# Fitting a nanobody to an HP0495 family protein

How does a binder grip a surface that mixes acidic side chains, hydrophobic patches and exposed backbone? This site on an HP0495 family protein from Desulfogranum poses that problem across a helix, a loop and a strand.

Target: MKKKTLNIPVEGCKPEISYPCLWQYKIIGTDRDSIIDAVMDLLPTTDHLLANSHTSSGGRYVSMNLELVVQSEEQRLSLYDQLVKNPVIKIVL

Starting nanobody: QVQLQESGGGLVQAGGSLRLSCAASGSIVSRYLMTWYRQAPGKQREWVATMQVGGIKYYASSVEGRFTLSRDNAKNTVYLQMNSLKPEDTAVYYCNLKTILTKYWGQGTQVTVSS

The predicted pose of the binder on its target:
Amino acid sequence: MKKKTLNIPVEGCKPEISYPCLWQYKIIGTDRDSIIDAVMDLLPTTDHLLANSHTSSGGRYVSMNLELVVQSEEQRLSLYDQLVKNPVIKIVL
Amino acid sequence: QVQLQESGGGLVQAGGSLRLSCAASGSIVSRYLMTWYRQAPGKQREWVATMQVGGIKYYASSVEGRFTLSRDNAKNTVYLQMNSLKPEDTAVYYCNLKTILTKYWGQGTQVTVSS
Repeated sequence: MKKKTLNIPVEGCKPEISYPCLWQYKIIGTDRDSIIDAVMDLLPTTDHLLANSHTSSGGRYVSMNLELVVQSEEQRLSLYDQLVKNPVIKIVL
Repeated sequence: QVQLQESGGGLVQAGGSLRLSCAASGSIVSRYLMTWYRQAPGKQREWVATMQVGGIKYYASSVEGRFTLSRDNAKNTVYLQMNSLKPEDTAVYYCNLKTILTKYWGQGTQVTVSS
């Protein structure tokens, strides 16, 4: 797979995202408590729900679901980038 | 400017309870996040519990089921009720308030749990 590239859909043909909308990110790392602290630091005044999901096979990774209403595509993509860049977060889906 | 004042720390026997308070005063904005951290000597500061702006509460794994957050909005005070205390809970507890602009810290309050 190529390194992170925005998947640009066929223009005008795919389902549109109407904002504001409820969005979910899956956040994967090795320490639940560090992930919670990091997300709170990124979203100090924004209502959101952050919930445990699953531990990966072998028990090394934890998965959390972050759910919030995003107001725009810019916000949605910017939050993705901020999550990916955070050192306590290994994978963002 | 916001000032945070922690209180309620002290010495308690294992199995006991304490209630910490964090009172916020000054020019308080309408939306903020209140978090408790703790730091034991020689250890890194550890996240303990957060009351999110919408009132949702999160707890560190080591304290879940034993510690409970609550808030008195009229007094701009958040409480941390600490039950079933263990020697491992011994630390200086810090209150932290985060706004969109900046973060504020209290001076900390010592909690000592003896065996």

All structures and binding effects here are computed, not measured, and may be mistaken. Numbering is sequential along each chain rather than by an antibody scheme. Each round mutates the parent, the best nanobody so far.

At the start, the binder's Tyr37, Trp47 and Tyr58 rest on the target's helix, while its three variable loops, CDR1 to CDR3, reach around the site.

## The target's loop and strand

Problem 1. Briefly: arginine 31 to lysine, leucine 33 to alanine, threonine 99 to histidine, and predicted binding?

Solution. They impair it. In CDR1, Lys31 gives up arginine's salt bridge to target Asp47 and hydrogen bond to Thr45. Ala33 leaves target Met40 but gains a backbone hydrogen bond with Pro44, which CDR3's His99 also touches. The lost polar contacts may outweigh the gains.

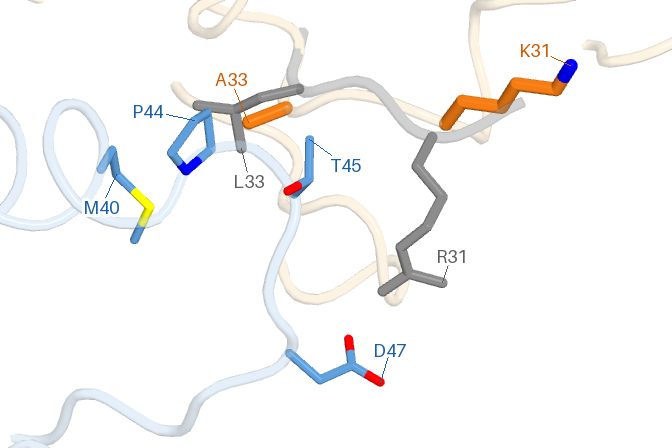
Arginine 31 to lysine and leucine 33 to alanine (old gray, new orange) beside target Met40, Pro44, Thr45 and Asp47 (blue). The close-ups each come from a single predicted structure, whose polar contacts are dashed; the description keeps to bonds found in a majority of the models.

Problem 2. Are arginine 31 to lysine, glutamine 52 to isoleucine and threonine 99 to histidine together predicted to strengthen or weaken binding?

Solution. To weaken it greatly, leaving no reliable pose. CDR2's Gln52 hydrogen-bonds to the backbone and side chain of target His48. Isoleucine's side chain can do neither, making it a suspect, though not a proven one.

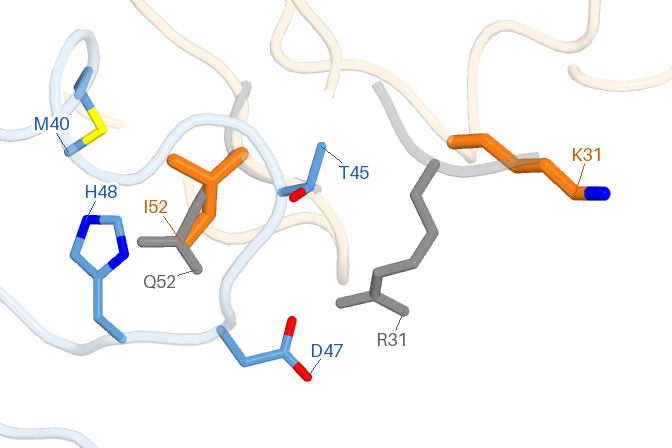
Glutamine 52 to isoleucine and arginine 31 to lysine, overlaid on the parent's pose near target Asp47 and His48.

Problem 3. True or false: arginine 31 to lysine, leucine 33 to alanine and isoleucine 56 to arginine would cost predicted binding.

Solution. False; this variant gains binding and becomes the parent. CDR2's Ile56 only grazes the target, whereas Arg56 hydrogen-bonds to its His48 backbone and lies against Leu49. Ala33 again bonds to target Pro44. The contrast with round 1 could reflect adding Arg56, keeping Thr99, or both.

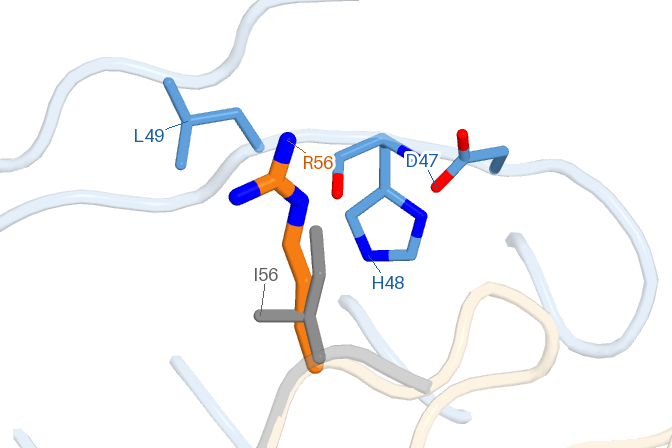
Isoleucine 56 to arginine beside target Asp47, His48 and Leu49.

Problem 4. Is predicted binding diminished by valine 53 to isoleucine?

Solution. Yes, severely, and no dependable pose emerges. CDR2's Val53 sits against target Thr45 and Thr46, where there may be no room for another carbon.

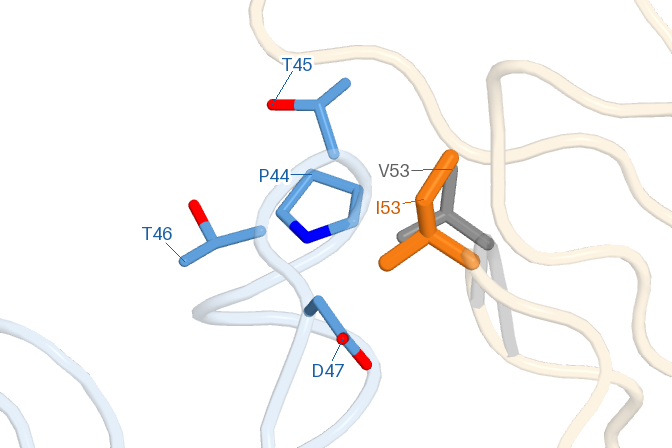
Valine 53 to isoleucine, overlaid on the parent's pose near target Thr45 and Thr46.

Problem 5. Which way does predicted affinity move with isoleucine 28 to aspartate?

Solution. Upward, so Asp28 is carried forward. Neither residue at this CDR1 position steadily touches the target, so contacts do not explain the gain.

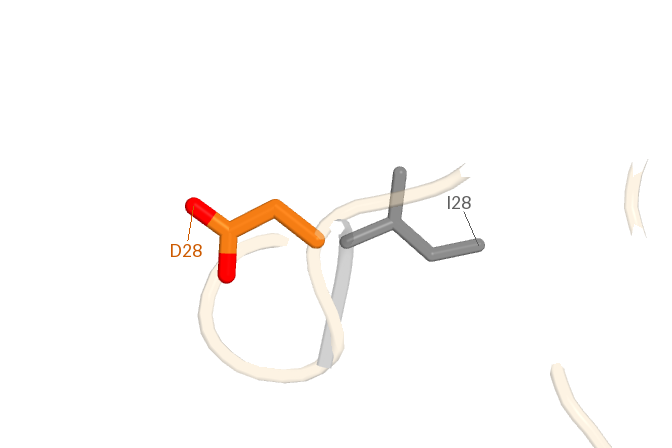
Isoleucine 28 to aspartate, with no target residue close enough to draw.

Problem 6. Is the isoleucine 100 to proline variant expected to out-bind the parent?

Solution. Yes, and it becomes the parent. Ile100 only brushes target Pro44 and Thr45, while Pro100 settles against both. Its ring may also stiffen CDR3 in a suitable shape.

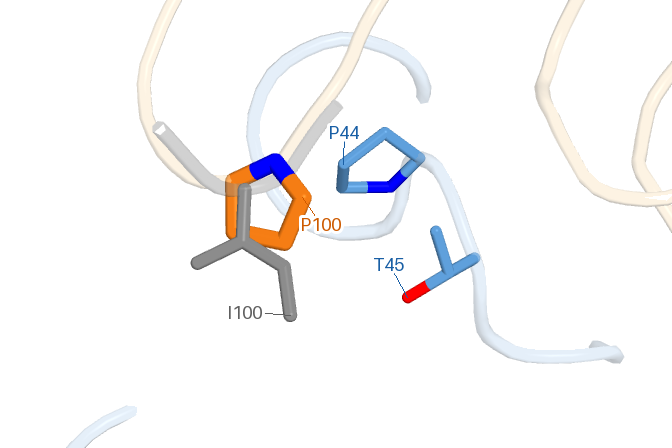
Isoleucine 100 to proline beside target Pro44 and Thr45.

Problem 7. Briefly: valine 53 to alanine and predicted binding?

Solution. Essentially no effect, so valine stays. Ala53 loosens its hold on target Thr45, perhaps offset by binder Gly54 bonding to Asp47 and binder Gln52 reaching Met40. This position seems to tolerate shrinking better than growing.

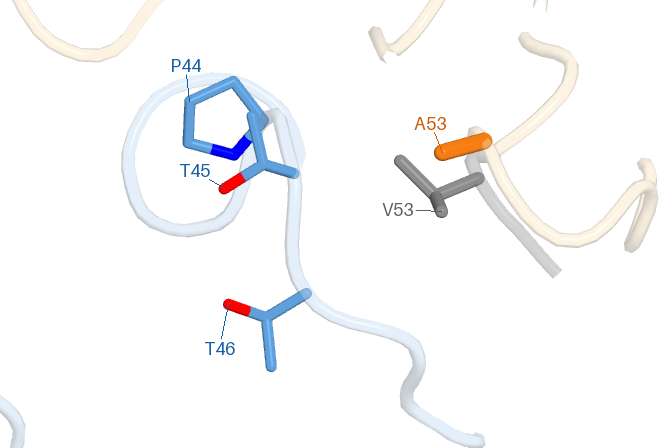
Valine 53 to alanine beside target Pro44, Thr45 and Thr46.

Problem 8. Is proline 100 to lysine predicted to strengthen or weaken binding?

Solution. To weaken it sharply, with no trustworthy pose. A flexible, charged chain probably suits target Pro44 and Thr45 less than nonpolar proline or isoleucine does.

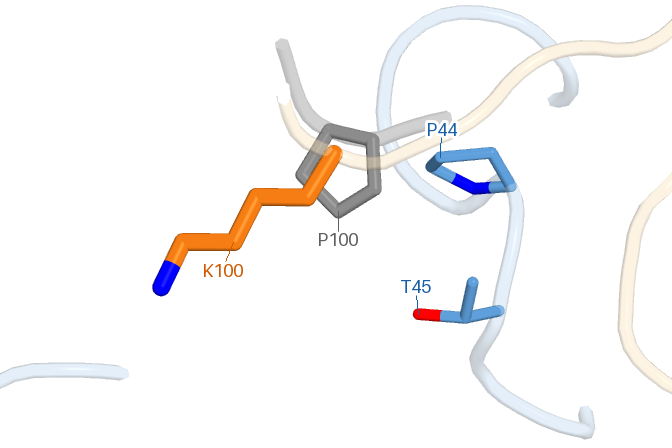
Proline 100 to lysine, overlaid on the parent's pose near target Pro44 and Thr45.

## The target's helix and its borders

Problem 9. True or false: threonine 50 to serine would cost predicted binding.

Solution. False; binding is retained, and the parent stands. Both CDR2 residues touch target Met40, so threonine's methyl seems dispensable. Binder Gln52 trades its bond to the target's His48 side chain for contact with Met40.

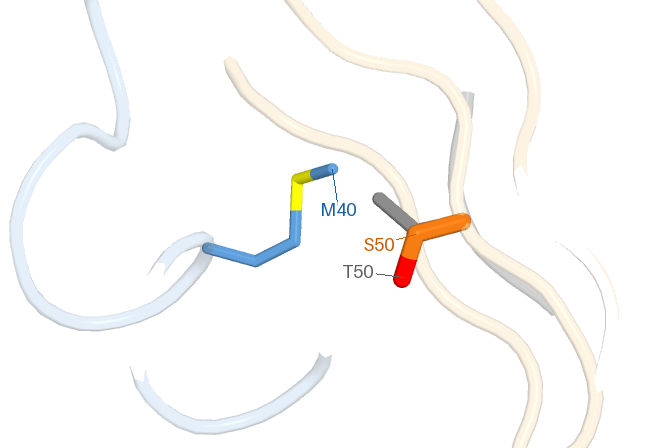
Threonine 50 to serine beside target Met40.

Problem 10. Is predicted binding diminished by valine 53 to proline, glycine 54 to proline and lysine 98 to isoleucine?

Solution. Yes, greatly. CDR3's Lys98 forms salt bridges with target Asp37 and Asp41 and lies along Met40; Ile98 touches only Pro44. Lost charge pairing is a plausible cause, though the prolines could strain CDR2 even while touching target Thr45 and Asp47.

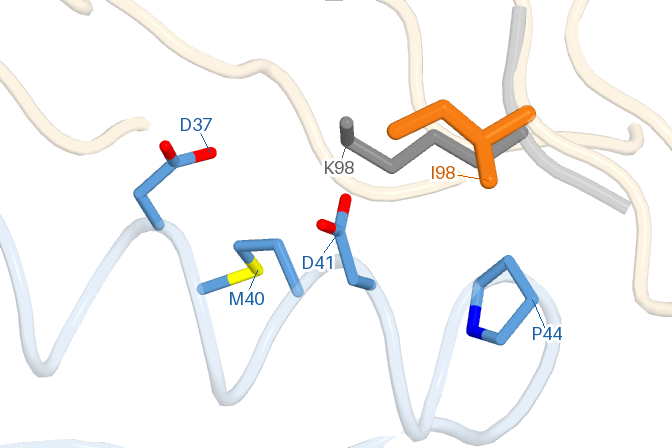
Lysine 98 to isoleucine beside target Asp37, Met40, Asp41 and Pro44.

Problem 11. Which way does predicted affinity move with alanine 33 to lysine?

Solution. Steeply downward, with no credible pose. Ala33 nestles against target Pro44, backbone bonded to backbone. Leucine fits here in the starting design, so burying a charge may matter as much as added length.

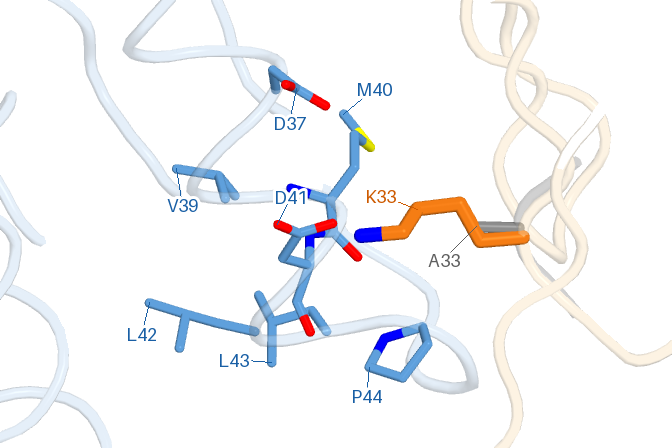
Alanine 33 to lysine, overlaid on the parent's pose near target Met40, Asp41 and Pro44.

Problem 12. Is a variant with threonine 50 to tryptophan, lysine 98 to phenylalanine and threonine 99 to valine expected to out-bind the parent?

Solution. No, it falls far short. Trp50 spreads over target Ile36, Met40 and His48, but Phe98 forfeits the salt bridges and Val99 has no steady contact. Binder Tyr32 and Ala33 also leave the target's loop. Extra hydrophobic contact apparently cannot compensate.

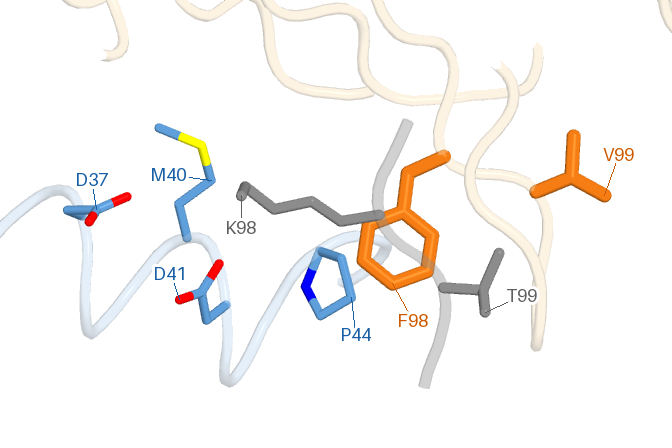
Lysine 98 to phenylalanine and threonine 99 to valine beside target Asp37, Met40, Asp41 and Pro44.

Problem 13. Briefly: tyrosine 59 to isoleucine and predicted binding?

Solution. No real effect, so tyrosine stays. This CDR2 position bonds to target Arg32 through its backbone, which isoleucine also supplies. Binder Glu64 loses its salt bridge to Arg32 at little apparent cost.

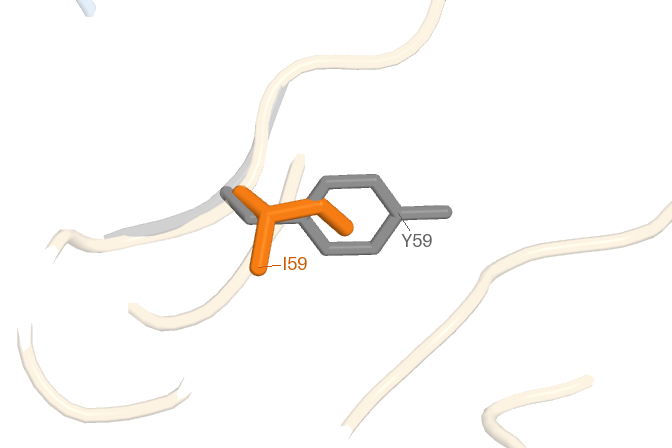
Tyrosine 59 to isoleucine, with no target residue close enough to draw.

## Across helix, loop and strand

Problem 14. Are tyrosine 32 to glutamate, arginine 56 to aspartate and lysine 98 to leucine together predicted to strengthen or weaken binding?

Solution. To weaken it drastically, leaving the pose uncertain. The mutations remove CDR1's ring from target Thr45 and the side chains holding His48, Asp37 and Asp41. All three make the binder more negative, which an acidic site probably disfavors.

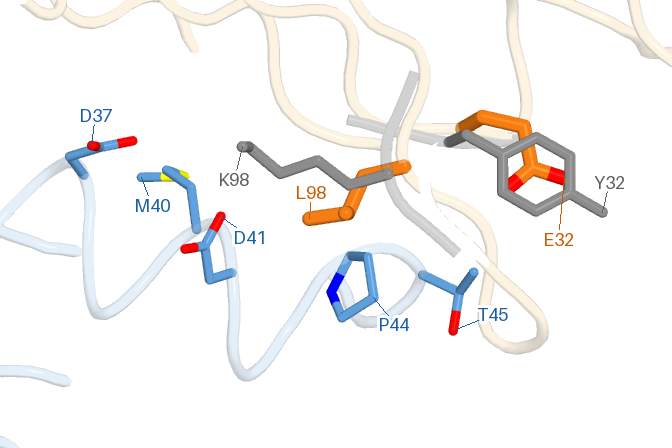
Lysine 98 to leucine and tyrosine 32 to glutamate, overlaid on the parent's pose near target Asp37, Asp41 and Thr45.

Problem 15. True or false: tyrosine 32 to serine, threonine 50 to valine and arginine 56 to leucine would cost predicted binding.

Solution. True, much is lost. Val50 still meets target Met40, but little Ser32 leaves Thr45, and Leu56 loses both the His48 bond and the Leu49 contact. Either position could contribute.

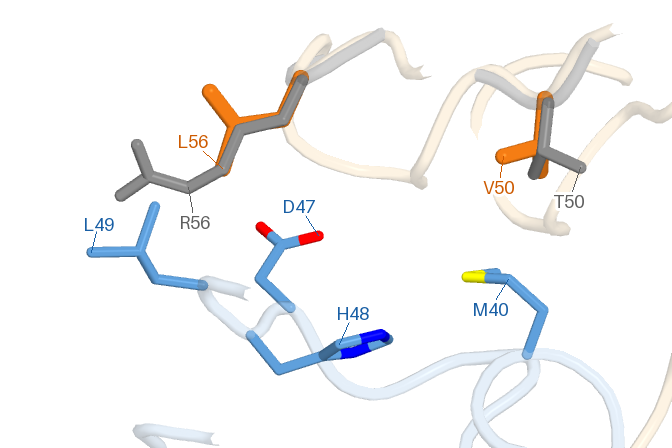
Arginine 56 to leucine and threonine 50 to valine beside target Met40, His48 and Leu49.

Problem 16. Is predicted binding diminished by alanine 33 to serine, valine 53 to proline and arginine 56 to isoleucine?

Solution. Yes, heavily. Ser33 and Pro53 keep their contacts with target Pro44 and Thr45, but Ile56 merely skims His48. The pose shifts, and binder Lys98 leaves target Met40. Arginine's loss is again a suspect, though not isolated.

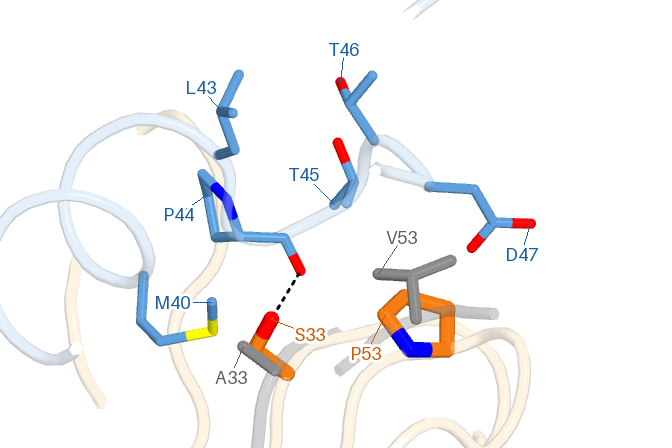
Alanine 33 to serine and valine 53 to proline beside target Pro44 and Thr45.

Problem 17. Which way does predicted affinity move with threonine 50 to serine, glycine 54 to phenylalanine and threonine 99 to phenylalanine?

Solution. Downward. Ser50 keeps target Met40 and is neutral alone, which points toward the phenylalanines. Phe54 presses a nonpolar ring against charged target Asp47, possibly a poor match, while Phe99, like threonine, scarcely reaches Pro44.

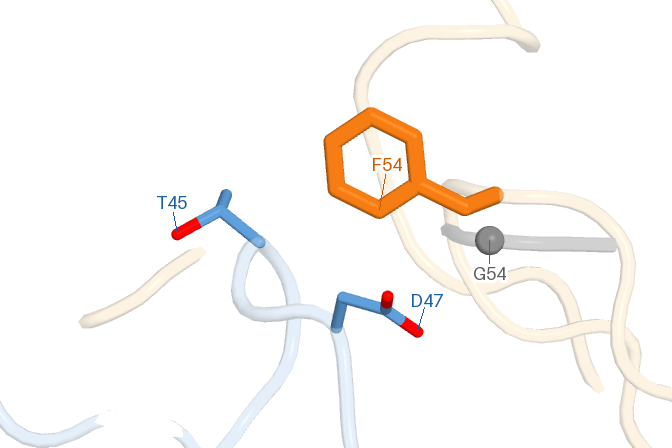
Glycine 54 to phenylalanine beside target Thr45 and Asp47.

Problem 18. Is a variant with glutamine 52 to asparagine, arginine 56 to serine and leucine 101 to aspartate expected to out-bind the parent?

Solution. No, it falls far short and finds no convincing pose. Asn52 and Ser56 remain polar but may be too short to reach target His48. CDR3's Leu101 has no steady contact to lose, though aspartate adds negative charge.

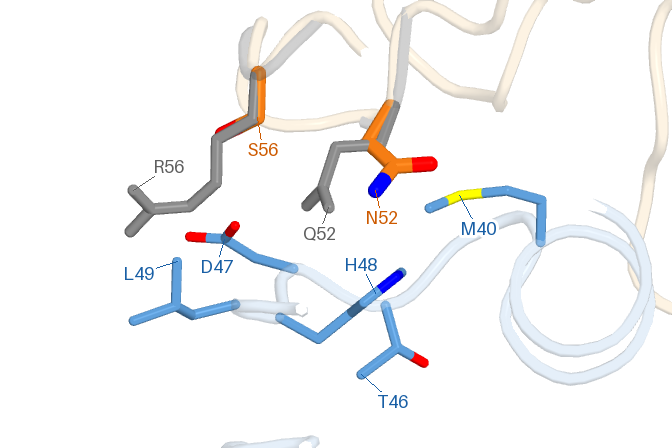
Glutamine 52 to asparagine and arginine 56 to serine, overlaid on the parent's pose near target His48 and Leu49.

Problem 19. Briefly: glutamine 52 to serine, lysine 98 to leucine, proline 100 to isoleucine, and predicted binding?

Solution. They impair it badly, and the pose is unresolved. Ser52 probably cannot reach target His48, Leu98 cannot pair with Asp37 or Asp41, and Ile100 undoes round 6's favorable mutation.

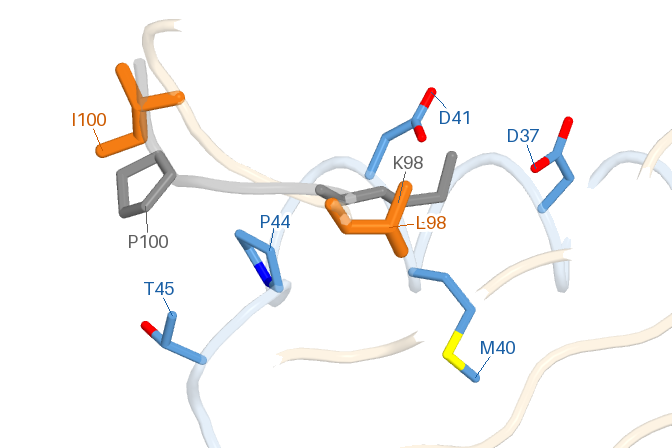
Lysine 98 to leucine and proline 100 to isoleucine, overlaid on the parent's pose near target Asp37, Asp41, Pro44 and Thr45.

## The whole interface

The best design is the parent from round 6, carrying Asp28, Lys31, Ala33, Arg56 and Pro100. Its interface is confidently modelled, and it is predicted to bind far better than the start.

Final nanobody: QVQLQESGGGLVQAGGSLRLSCAASGSDVSKYAMTWYRQAPGKQREWVATMQVGGRKYYASSVEGRFTLSRDNAKNTVYLQMNSLKPEDTAVYYCNLKTPLTKYWGQGTQVTVSS

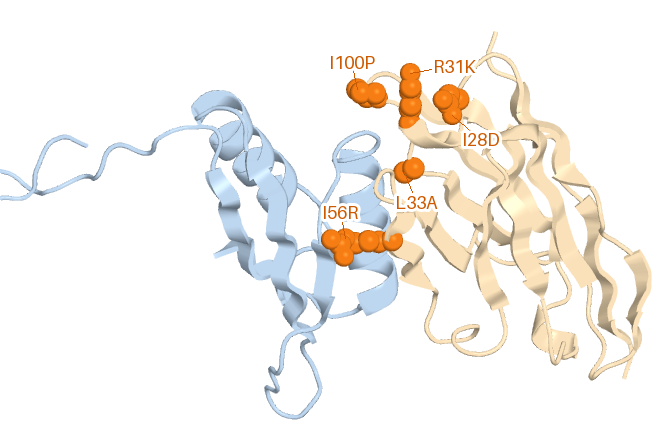
The final complex, target pale blue and binder pale orange, with side chains that differ from the start as orange spheres.

At the target's helix, the predictions favor positive charge: binder Lys98 pairs with Asp37 and Asp41, and binder Lys103 with Asp41. The binder's aromatic Tyr37, Trp47 and Tyr58 cover the helix, and its Ser61 bonds to target Arg32 and Asp33, though none of these is varied.

Around target Pro44 and Thr45, they favor a close, uncharged fit from binder Tyr32, Ala33 and Pro100, with valine or alanine at 53. At target His48, they favor long hydrogen-bond donors, binder Gln52 and Arg56. Support for Tyr32, Gln52, Arg56 and Lys98 comes only from combined mutations. Binder Asp28 helps without a contact to explain it.

The predictions argue against lysine at binder positions 33 or 100 and extra bulk at 53. More tentatively, they discourage hydrophobic replacements for Lys98 and short or nonpolar side chains at 52 and 56.